How does a small protein grip a surface where greasy side chains lie right beside charged ones? Covering the first kind releases water favorably, while covering the second can be costly unless a partner replaces that water. Our target, a DUF86 domain-containing protein from Chloroflexota, poses this problem on a helical face that runs into an acidic tail.

The target sequence: MVDIQTVIERLEALRVYLAELDRYARYSFDELTSDFVKYRAAERSLQLTAQAIVDIATHIVTADYDTRVQDYRQAIESLGEEGVLPPVFAERLAPIASFRNILVHEYLAIDPVKLYDILIHGRADIEEFGQRIAVYLQDAGDVDNEVSNE

The starting design, a 66-residue minibinder: MARRRFTPEERAELMAEALEELGRRAERQGGETREEIRRGPKDPVLILELPIIYLRLWAERRRRRQ

This is the structural model for those sequences.
């Protein structure tokens, strides 16, 4: 059974990171990539976003679907397979796992062009992920409210 | 410790409460008005914030029914 409070805390973190990404998205590619401080801030917010998404996905697939995941990309793809996310959306989102690996391996820098593309175009996907997780939790909780346990 | 599913009316009350809270937060930040929020937020951050507020209210209401 998913720990709803844990997921709510992760969704709140995701909201904070999305607000940060909104601010960084106001910079052009040149403005962002020519200022070390701005670039690192955007990179960190994306890394933390990826960590939150992966943590939520891993928790759900483990707790509600008894699925053992081998890596972080698999966790997101499993949400698509289980129907928590539309499969095409899960496929589009799954590459976010590469940003999480940067937290572990400082050698694995993301191509700045790819980072900026995700910053500009990926925020809608982050928002959609959060909304779909919230709906999933609401539906799961409502079923518990109707079930009498022995 | 059986818990009932929230009725459509109870869910609507929770959503209305969540929209009012979101409206208060948005006005303090100088963005969308409360009226715009009631019709549906357009800012991606607010769109994500709404279900989070809803889930917190839902979880709190659920605990009180125990």
């Amino acid at each position: 059974m998913v720990d709803i409070q844990t997921v709510i805390e992760r969704l709140e973190a995701l909201r904070v990171y999305l607000a940060e990404l909104d601010r960084y998205a106001r910079y052009s590619f040149d403005e962002l990539t020519s200022d070390f401080v701005k670039y690192r801030a955007a990179e960190r917010s994306l890394q933390l976003t990826a960590q939150a998404i992966v943590d939520i996905a891993t928790h759900i697939v483990t707790a509600d679907y008894d699925t053992r995941v081998q890596d972080y990309r698999q966790a997101i793809e499993s949400l698509g397979e289980e129907g928590v996310l539309p499969p095409v959306f899960a496929e589009r989102l799954a590459p976010i796992a590469s940003f999480r690996n940067i937290l572990v391996h400082e050698y694995l820098a993301i191509d700045p062009v790819k980072l900026y593309d995700i910053l500009i175009h990926g925020r809608a996907d982050i928002e959609e992920f959060g909304q779909r997780i919230a709906v999933y939790l609401q539906d799961a909780g409502d079923v518990d409210n109707e079930v009498s346990n022995e | 410790m059986a818990r009932r599913r929230f009725t459509p009316e109870e869910r609507a009350e929770l959503m209305a409460e969540a929209l009012e809270e979101l409206g208060r937060r948005a006005e303090r930040q100088g963005g969308e008005t409360r009226e715009e929020i009631r019709r549906g937020p357009k800012d991606p951050v607010l769109i994500l914030e709404l279900p989070i507020i809803y889930l917190r209210l839902w979880a709190e209401r659920r605990r009180r029914r125990q």

The binder lays its third helix along the target's helices, and its N-terminal loop meets the tail. Every structure and binding effect here comes from computation; none is an experimental measurement. Each mutant is made from the running best and compared with it.

We begin in the third helix, where the binder's Leu48 rests against the target's Leu14, Arg15, Leu18 and Gly130. Pick the word for the predicted binding of L48T: stronger or weaker?

Result: Weaker, by a large margin. The mutant has no reliable bound arrangement, so there are no new contacts to read. Threonine is shorter and more polar than leucine, and probably covers this largely nonpolar patch poorly.

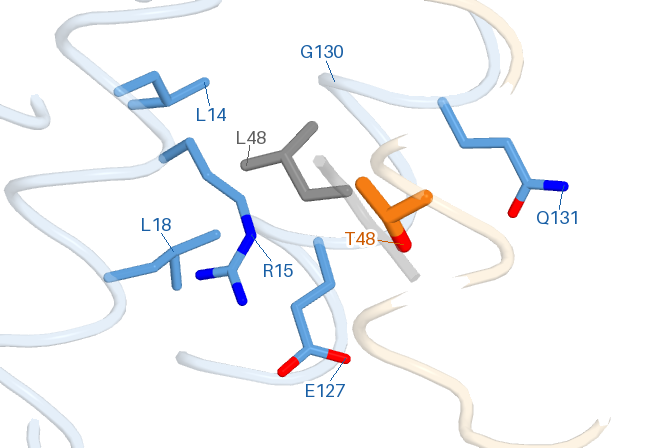
L48T, with the old side chain gray, the new one orange, and target residues, including Leu14, Arg15, Leu18 and Gly130, blue. The close-ups each come from a single predicted structure, whose polar contacts are dashed; some don't hold up in repeat predictions, and the text doesn't count them.

Farther along that helix, the binder's Ala59 makes no consistent contact with the target. Does A59L give better predicted affinity than the running best has?

Result: Yes, better affinity, and A59L is carried forward. Leu59 reaches the target's Gln5. The longer side chain likely extends the packed surface to a spot that a methyl group cannot reach.

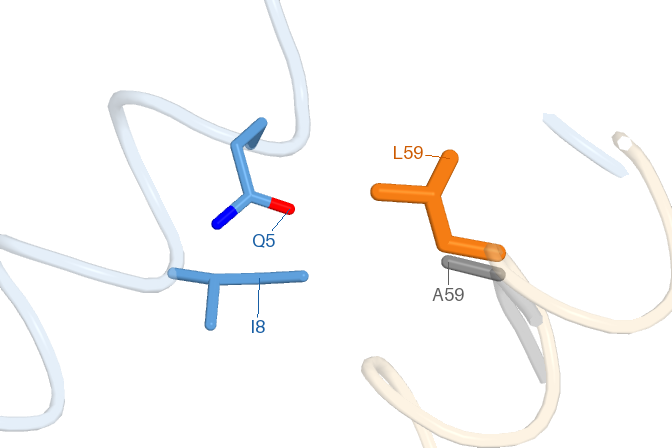
A59L beside the target's Gln5 and Ile8.

Early in the helix, the binder's Ile47 leans on the target's Glu127, and its backbone hydrogen-bonds to Gln131. Give me a call on I47F: keep, cut, or indifferent?

Result: Cut; modelled binding worsens sharply. Phe47 lies against both target residues, but the hydrogen bond is absent. Perhaps a rigid aromatic ring sits awkwardly between these polar side chains and shifts the backbone.

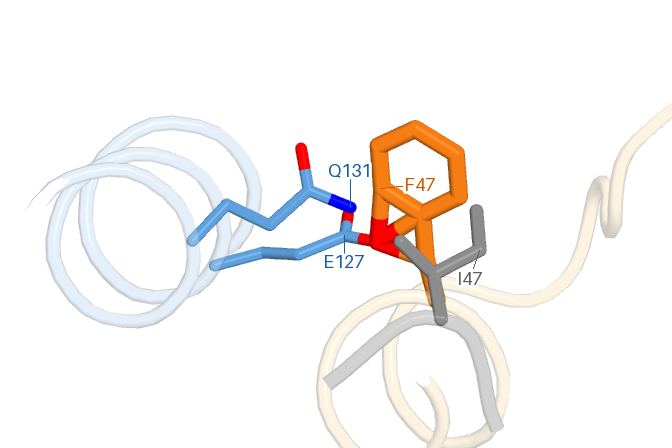
I47F beside the target's Glu127 and Gln131.

In the running best, the binder's Leu48 touches the target's Arg15, Leu18 and Gly130. Is the L48D mutant worth pursuing for binding?

Result: No, it is predicted to bind far worse, and no dependable complex emerges. Aspartate might seem a partner for Arg15, but stripping water from a short, charged side chain in this patch probably costs more than any pairing repays.

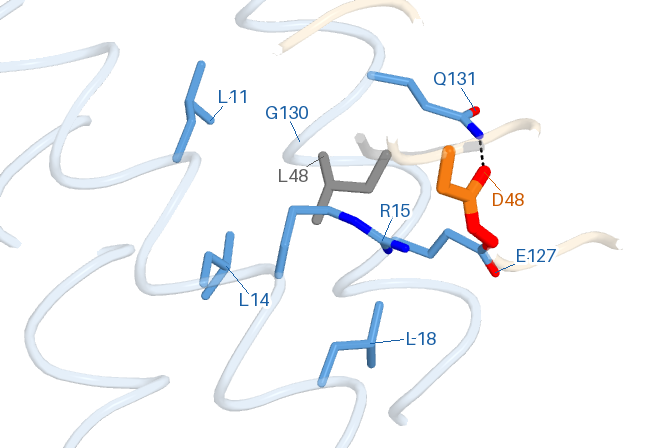
L48D among the target's Leu11, Leu14, Arg15, Leu18 and Gly130.

L48K puts a positive charge in place of that same leucine, with the target's Glu127 nearby. If we only have budget for mutants that improve binding, does it qualify?

Result: It doesn't; computed binding falls steeply, and the binder's placement is again uncertain. With both charges failing, the likelier trouble is burying a charge of either sign here.

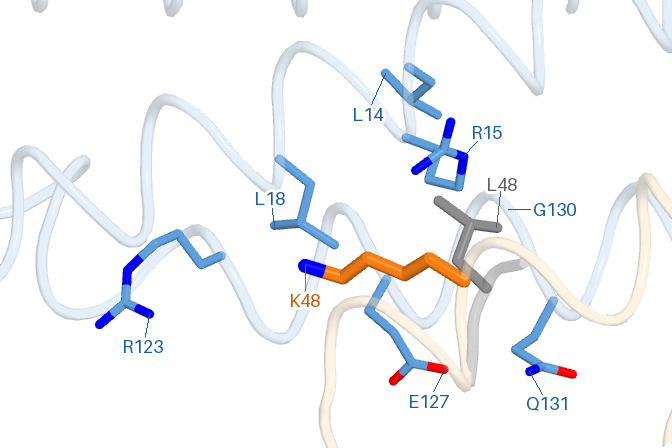
L48K, overlaid on the earlier design's pose, near the target's Arg15, Leu18, Glu127 and Gly130.

Next door, the binder's Glu49 lies against the target's Arg15. Does E49Y make the binder stickier?

Result: No, it is predicted to be less sticky. Tyr49 still touches Arg15, but the binder loses Arg11's salt bridge to the target's Asp142 and Ile47's backbone hydrogen bond to Gln131. Tyrosine may preserve the contact while giving up a useful attraction between opposite charges.

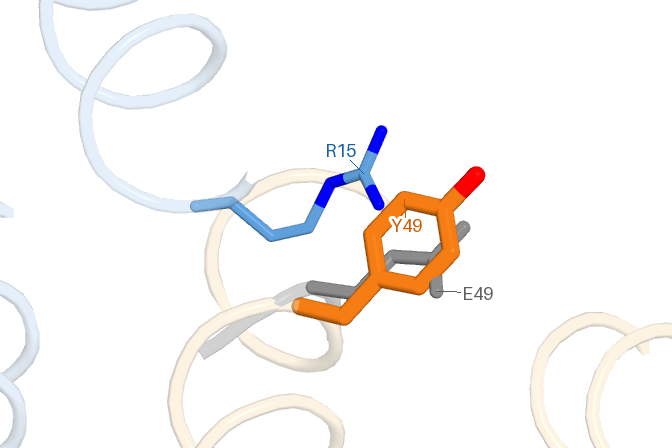
E49Y beside the target's Arg15.

The binder's Pro44, at the start of the third helix, only grazes the target's Leu18 and Glu127. Which word fits the binding of P44Y: stronger or weaker?

Result: Much weaker in the prediction, with no trustworthy bound structure. Such light contacts do not explain so large a loss. Proline may help set the start of the helix, or tyrosine may be too bulky there.

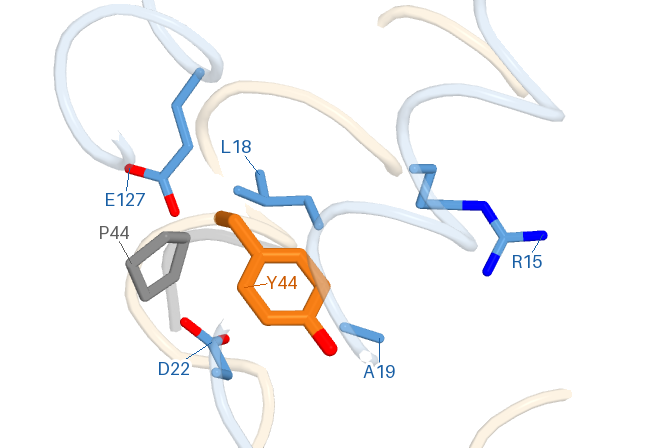
P44Y near the target's Leu18, Asp22 and Glu127.

Now take two edits together. The binder's Ile47 meets the target's Glu127 and Gln131, while its Arg56, later in the helix, rests on the target's Ile8. Does I47R with R56E give better affinity than the running best has?

Result: Yes, better predicted affinity, and both edits join A59L. Arg47 keeps the packing and the backbone hydrogen bond and adds a salt bridge to Glu127. Glu56 still rests on Ile8, and the binder's Glu49 gains a salt bridge to the target's Arg15. Better charge matching is a plausible reason, though neither edit can be credited alone.

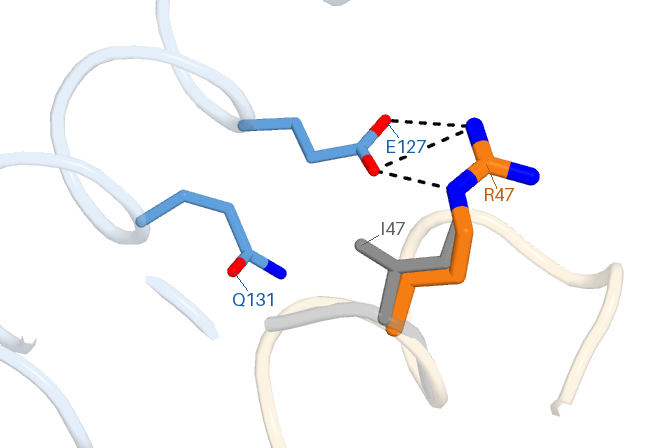
I47R beside the target's Glu127 and Gln131.

In the N-terminal loop, the binder's Arg4 just brushes the target's Val147. What is your call on R4L: keep, cut, or indifferent?

Result: Indifferent; computed binding is about flat, so Arg4 stays. Leu4 finds no lasting contact, which suggests that this side chain contributes little to the interface.

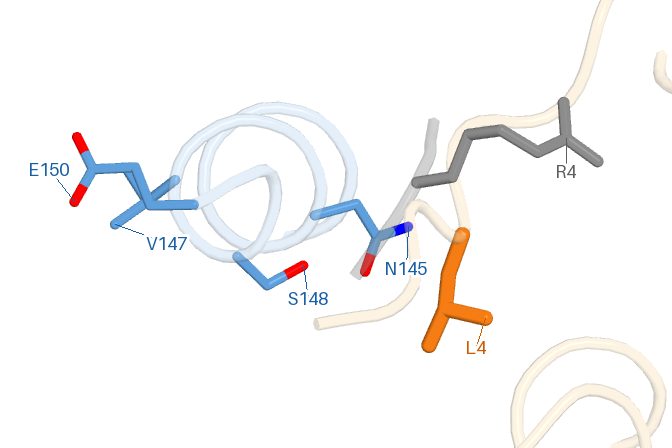
R4L near the target's Asn145, Val147, Ser148 and Glu150.

Midway along the third helix, the binder's Ile52 sits against the target's Leu11 and Arg15. Is I52W worth pursuing?

Result: No, it is expected to bind far worse, and it cannot be placed on the target with confidence. Tryptophan is hydrophobic too, but its double ring probably needs more room than this spot offers.

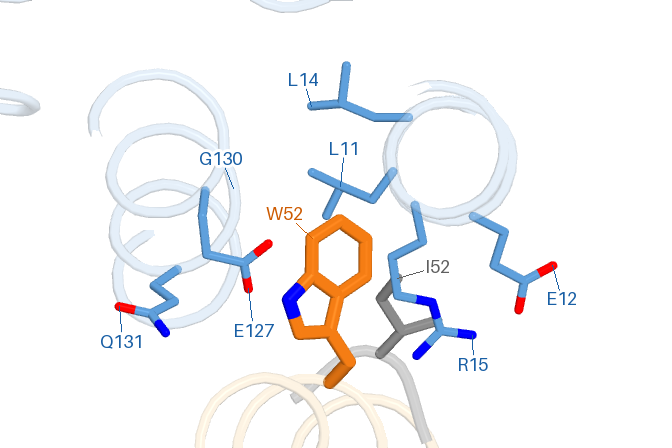
I52W among the target's Leu11, Glu12, Leu14 and Arg15.

The binder's Pro51 lies within the same helix, touching the target's Ala134. On a budget reserved for better binders, does P51A qualify?

Result: It qualifies; predicted binding goes up, and P51A enters the running best. Ala51 only skims Gln131 and Ala134, and the new contacts appear far away. The binder's Arg3 makes a backbone hydrogen bond with the target's Val143, while its Arg5 touches Val143 and forms a salt bridge with Asp139. Meanwhile the binder loses Val45's contact with Arg15, Glu49's salt bridge to Arg15, and Trp58's contact with Gly141. Alanine restores a backbone amide hydrogen, so it may relax the helix and let the whole binder settle differently.

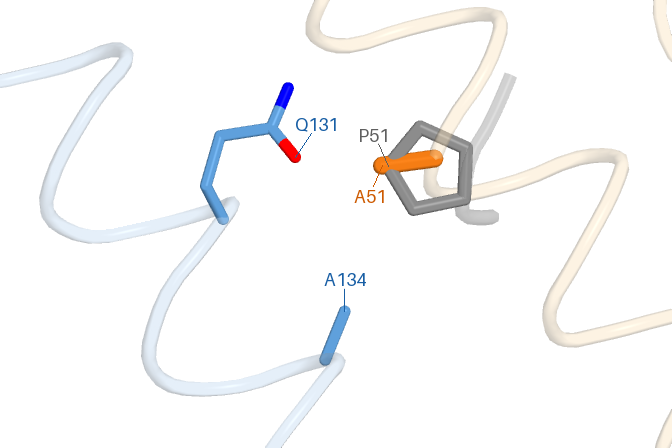
P51A beside the target's Gln131 and Ala134.

Early in that helix, the binder's Val45 covers the target's Leu18 and Ala19, and its Glu49 touches the target's Arg15. Does V45Y with E49N make the binder stickier?

Result: No, much less sticky, as modelled. Tyr45 keeps valine's contacts and both touches and hydrogen-bonds to Arg15, which Asn49 also meets. The binder's Leu48 and Ile52 gain contacts too, but its Glu56 comes close to the target's like-charged Glu12. That repulsion, the bulky ring or the lost charge at 49 could each contribute; added contacts need not mean a better fit.

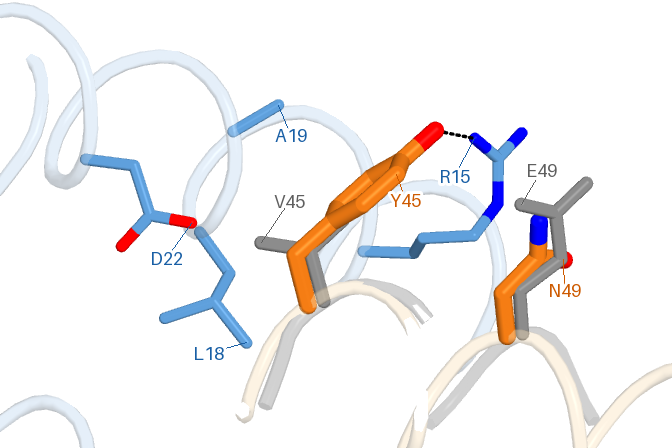
V45Y and E49N near the target's Arg15, Leu18, Ala19 and Asp22.

The binder's loop residue Arg5 forms salt bridges with the target's Asp139 and Asp144 and hydrogen-bonds to the tail's backbone. Its Trp58, late in the third helix, rests on the target's Ile4 and Gln138. Pick the word for R5S with W58R: stronger or weaker?

Result: Neither; predicted binding is about equal, and the running best stands. Ser5 only brushes Asp142 and Asn145, and the binder also loses Arg3's hydrogen bond to Val143 and Leu55's contact with Ala134. However, Arg58 keeps Gln138 and gains a salt bridge to Asp142, while Arg3 now touches Asp144. Gains may offset losses, or these contacts may simply matter little.

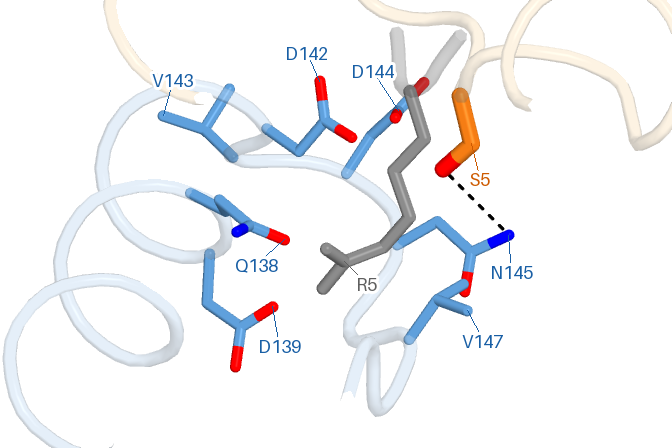
R5S beside the target's Asp139, Asp142, Val143, Asp144 and Asn145.

Back in mid-helix, the binder's Glu49 and Ile52 both touch the target's Arg15, and Ile52 also meets Leu11. Does E49D with I52D improve affinity?

Result: No, predicted affinity is far poorer, with no convincing bound arrangement. A carboxylate against Leu11 is a likely liability, although its effect cannot be separated from shortening the side chain at 49.

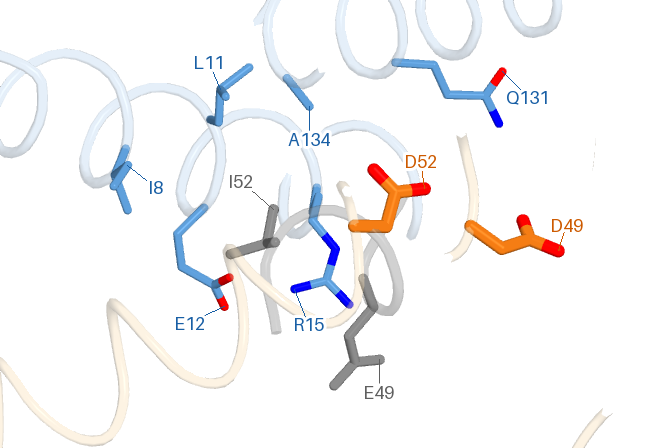
I52D and E49D near the target's Leu11, Glu12 and Arg15.

The binder's Leu48 now rests against the target's Arg15 and Gly130, and L48I swaps it for its isomer. Keep, cut, or indifferent?

Result: Cut; modelled binding worsens. Ile48 keeps both contacts and adds Glu127. Some packing is gained elsewhere, but the binder loses Arg5's packing against Val143 and a salt bridge from its Arg62 to the target's Asp142. The penalty is milder than with the polar replacements, suggesting that nonpolar character matters here and that the position of the branch matters as well.

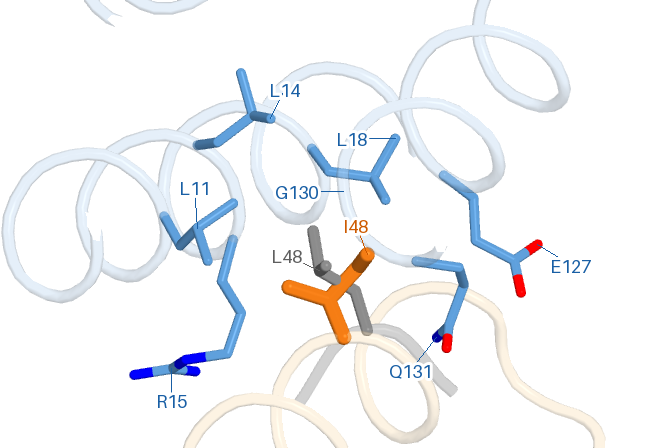
L48I among the target's Arg15, Leu18, Glu127 and Gly130.

In the loop before the third helix, the binder's Asp43 lies near the target's like-charged Asp22, while its Val45 covers the target's Leu18 and Ala19. Is D43K with V45I worth pursuing?

Result: No, it is predicted to bind worse. Lys43 finds no steady partner, and Ile45 adds a contact with Arg15. The binder regains Glu49's salt bridge to Arg15 and Trp58's contact with Gly141, but loses Arg3's hydrogen bond to Val143 and the salt bridges from Arg5 to Asp139 and Arg62 to Asp142. Tightening one end of the interface may loosen the other.

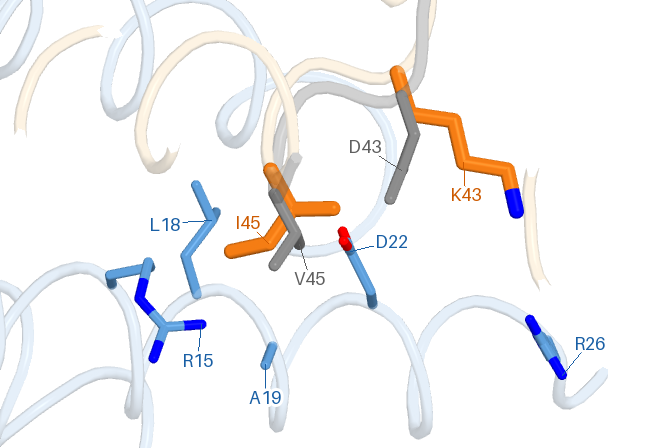
V45I and D43K near the target's Arg15, Leu18, Ala19 and Asp22.

The overall best therefore carries A59L, I47R, R56E and P51A. It is predicted to bind far better than the starting design, through a confidently modelled interface.

Its sequence: MARRRFTPEERAELMAEALEELGRRAERQGGETREEIRRGPKDPVLRLELAIIYLELWLERRRRRQ

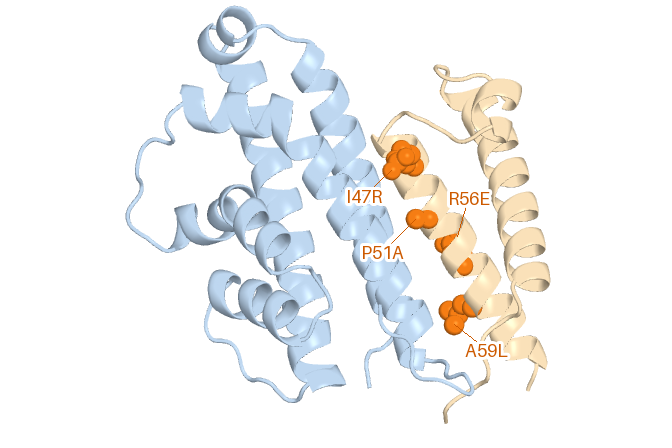
The final complex, with the target pale blue, the binder pale orange, and side chains that differ from the start as orange spheres.

So what does this target want from a binder? The predictions favor a helix with a closely fitted nonpolar center: leucine at 48, against the target's Arg15 and Gly130, and isoleucine at 52, against Leu11 and Arg15. The binder's Val45 and Leu55 continue that stripe, and leucine at 59 extends it, reaching the target's Ile4 in the final complex. Within the helix, alanine is favored over proline at 51.

Around that center, the predictions favor complementary charges: glutamate at 49 near the target's Arg15, and arginine at 47 facing Glu127, the latter tested only alongside Glu56. The binder's Arg5 and Arg62 meet the acidic tail, where there seems to be more latitude. The predictions disfavor polar, charged or beta-branched residues at 48, and aromatic replacements at 44, 47, 49 and 52. They also disfavor larger residues at 45 and aspartate at 52, though that evidence comes only from paired edits.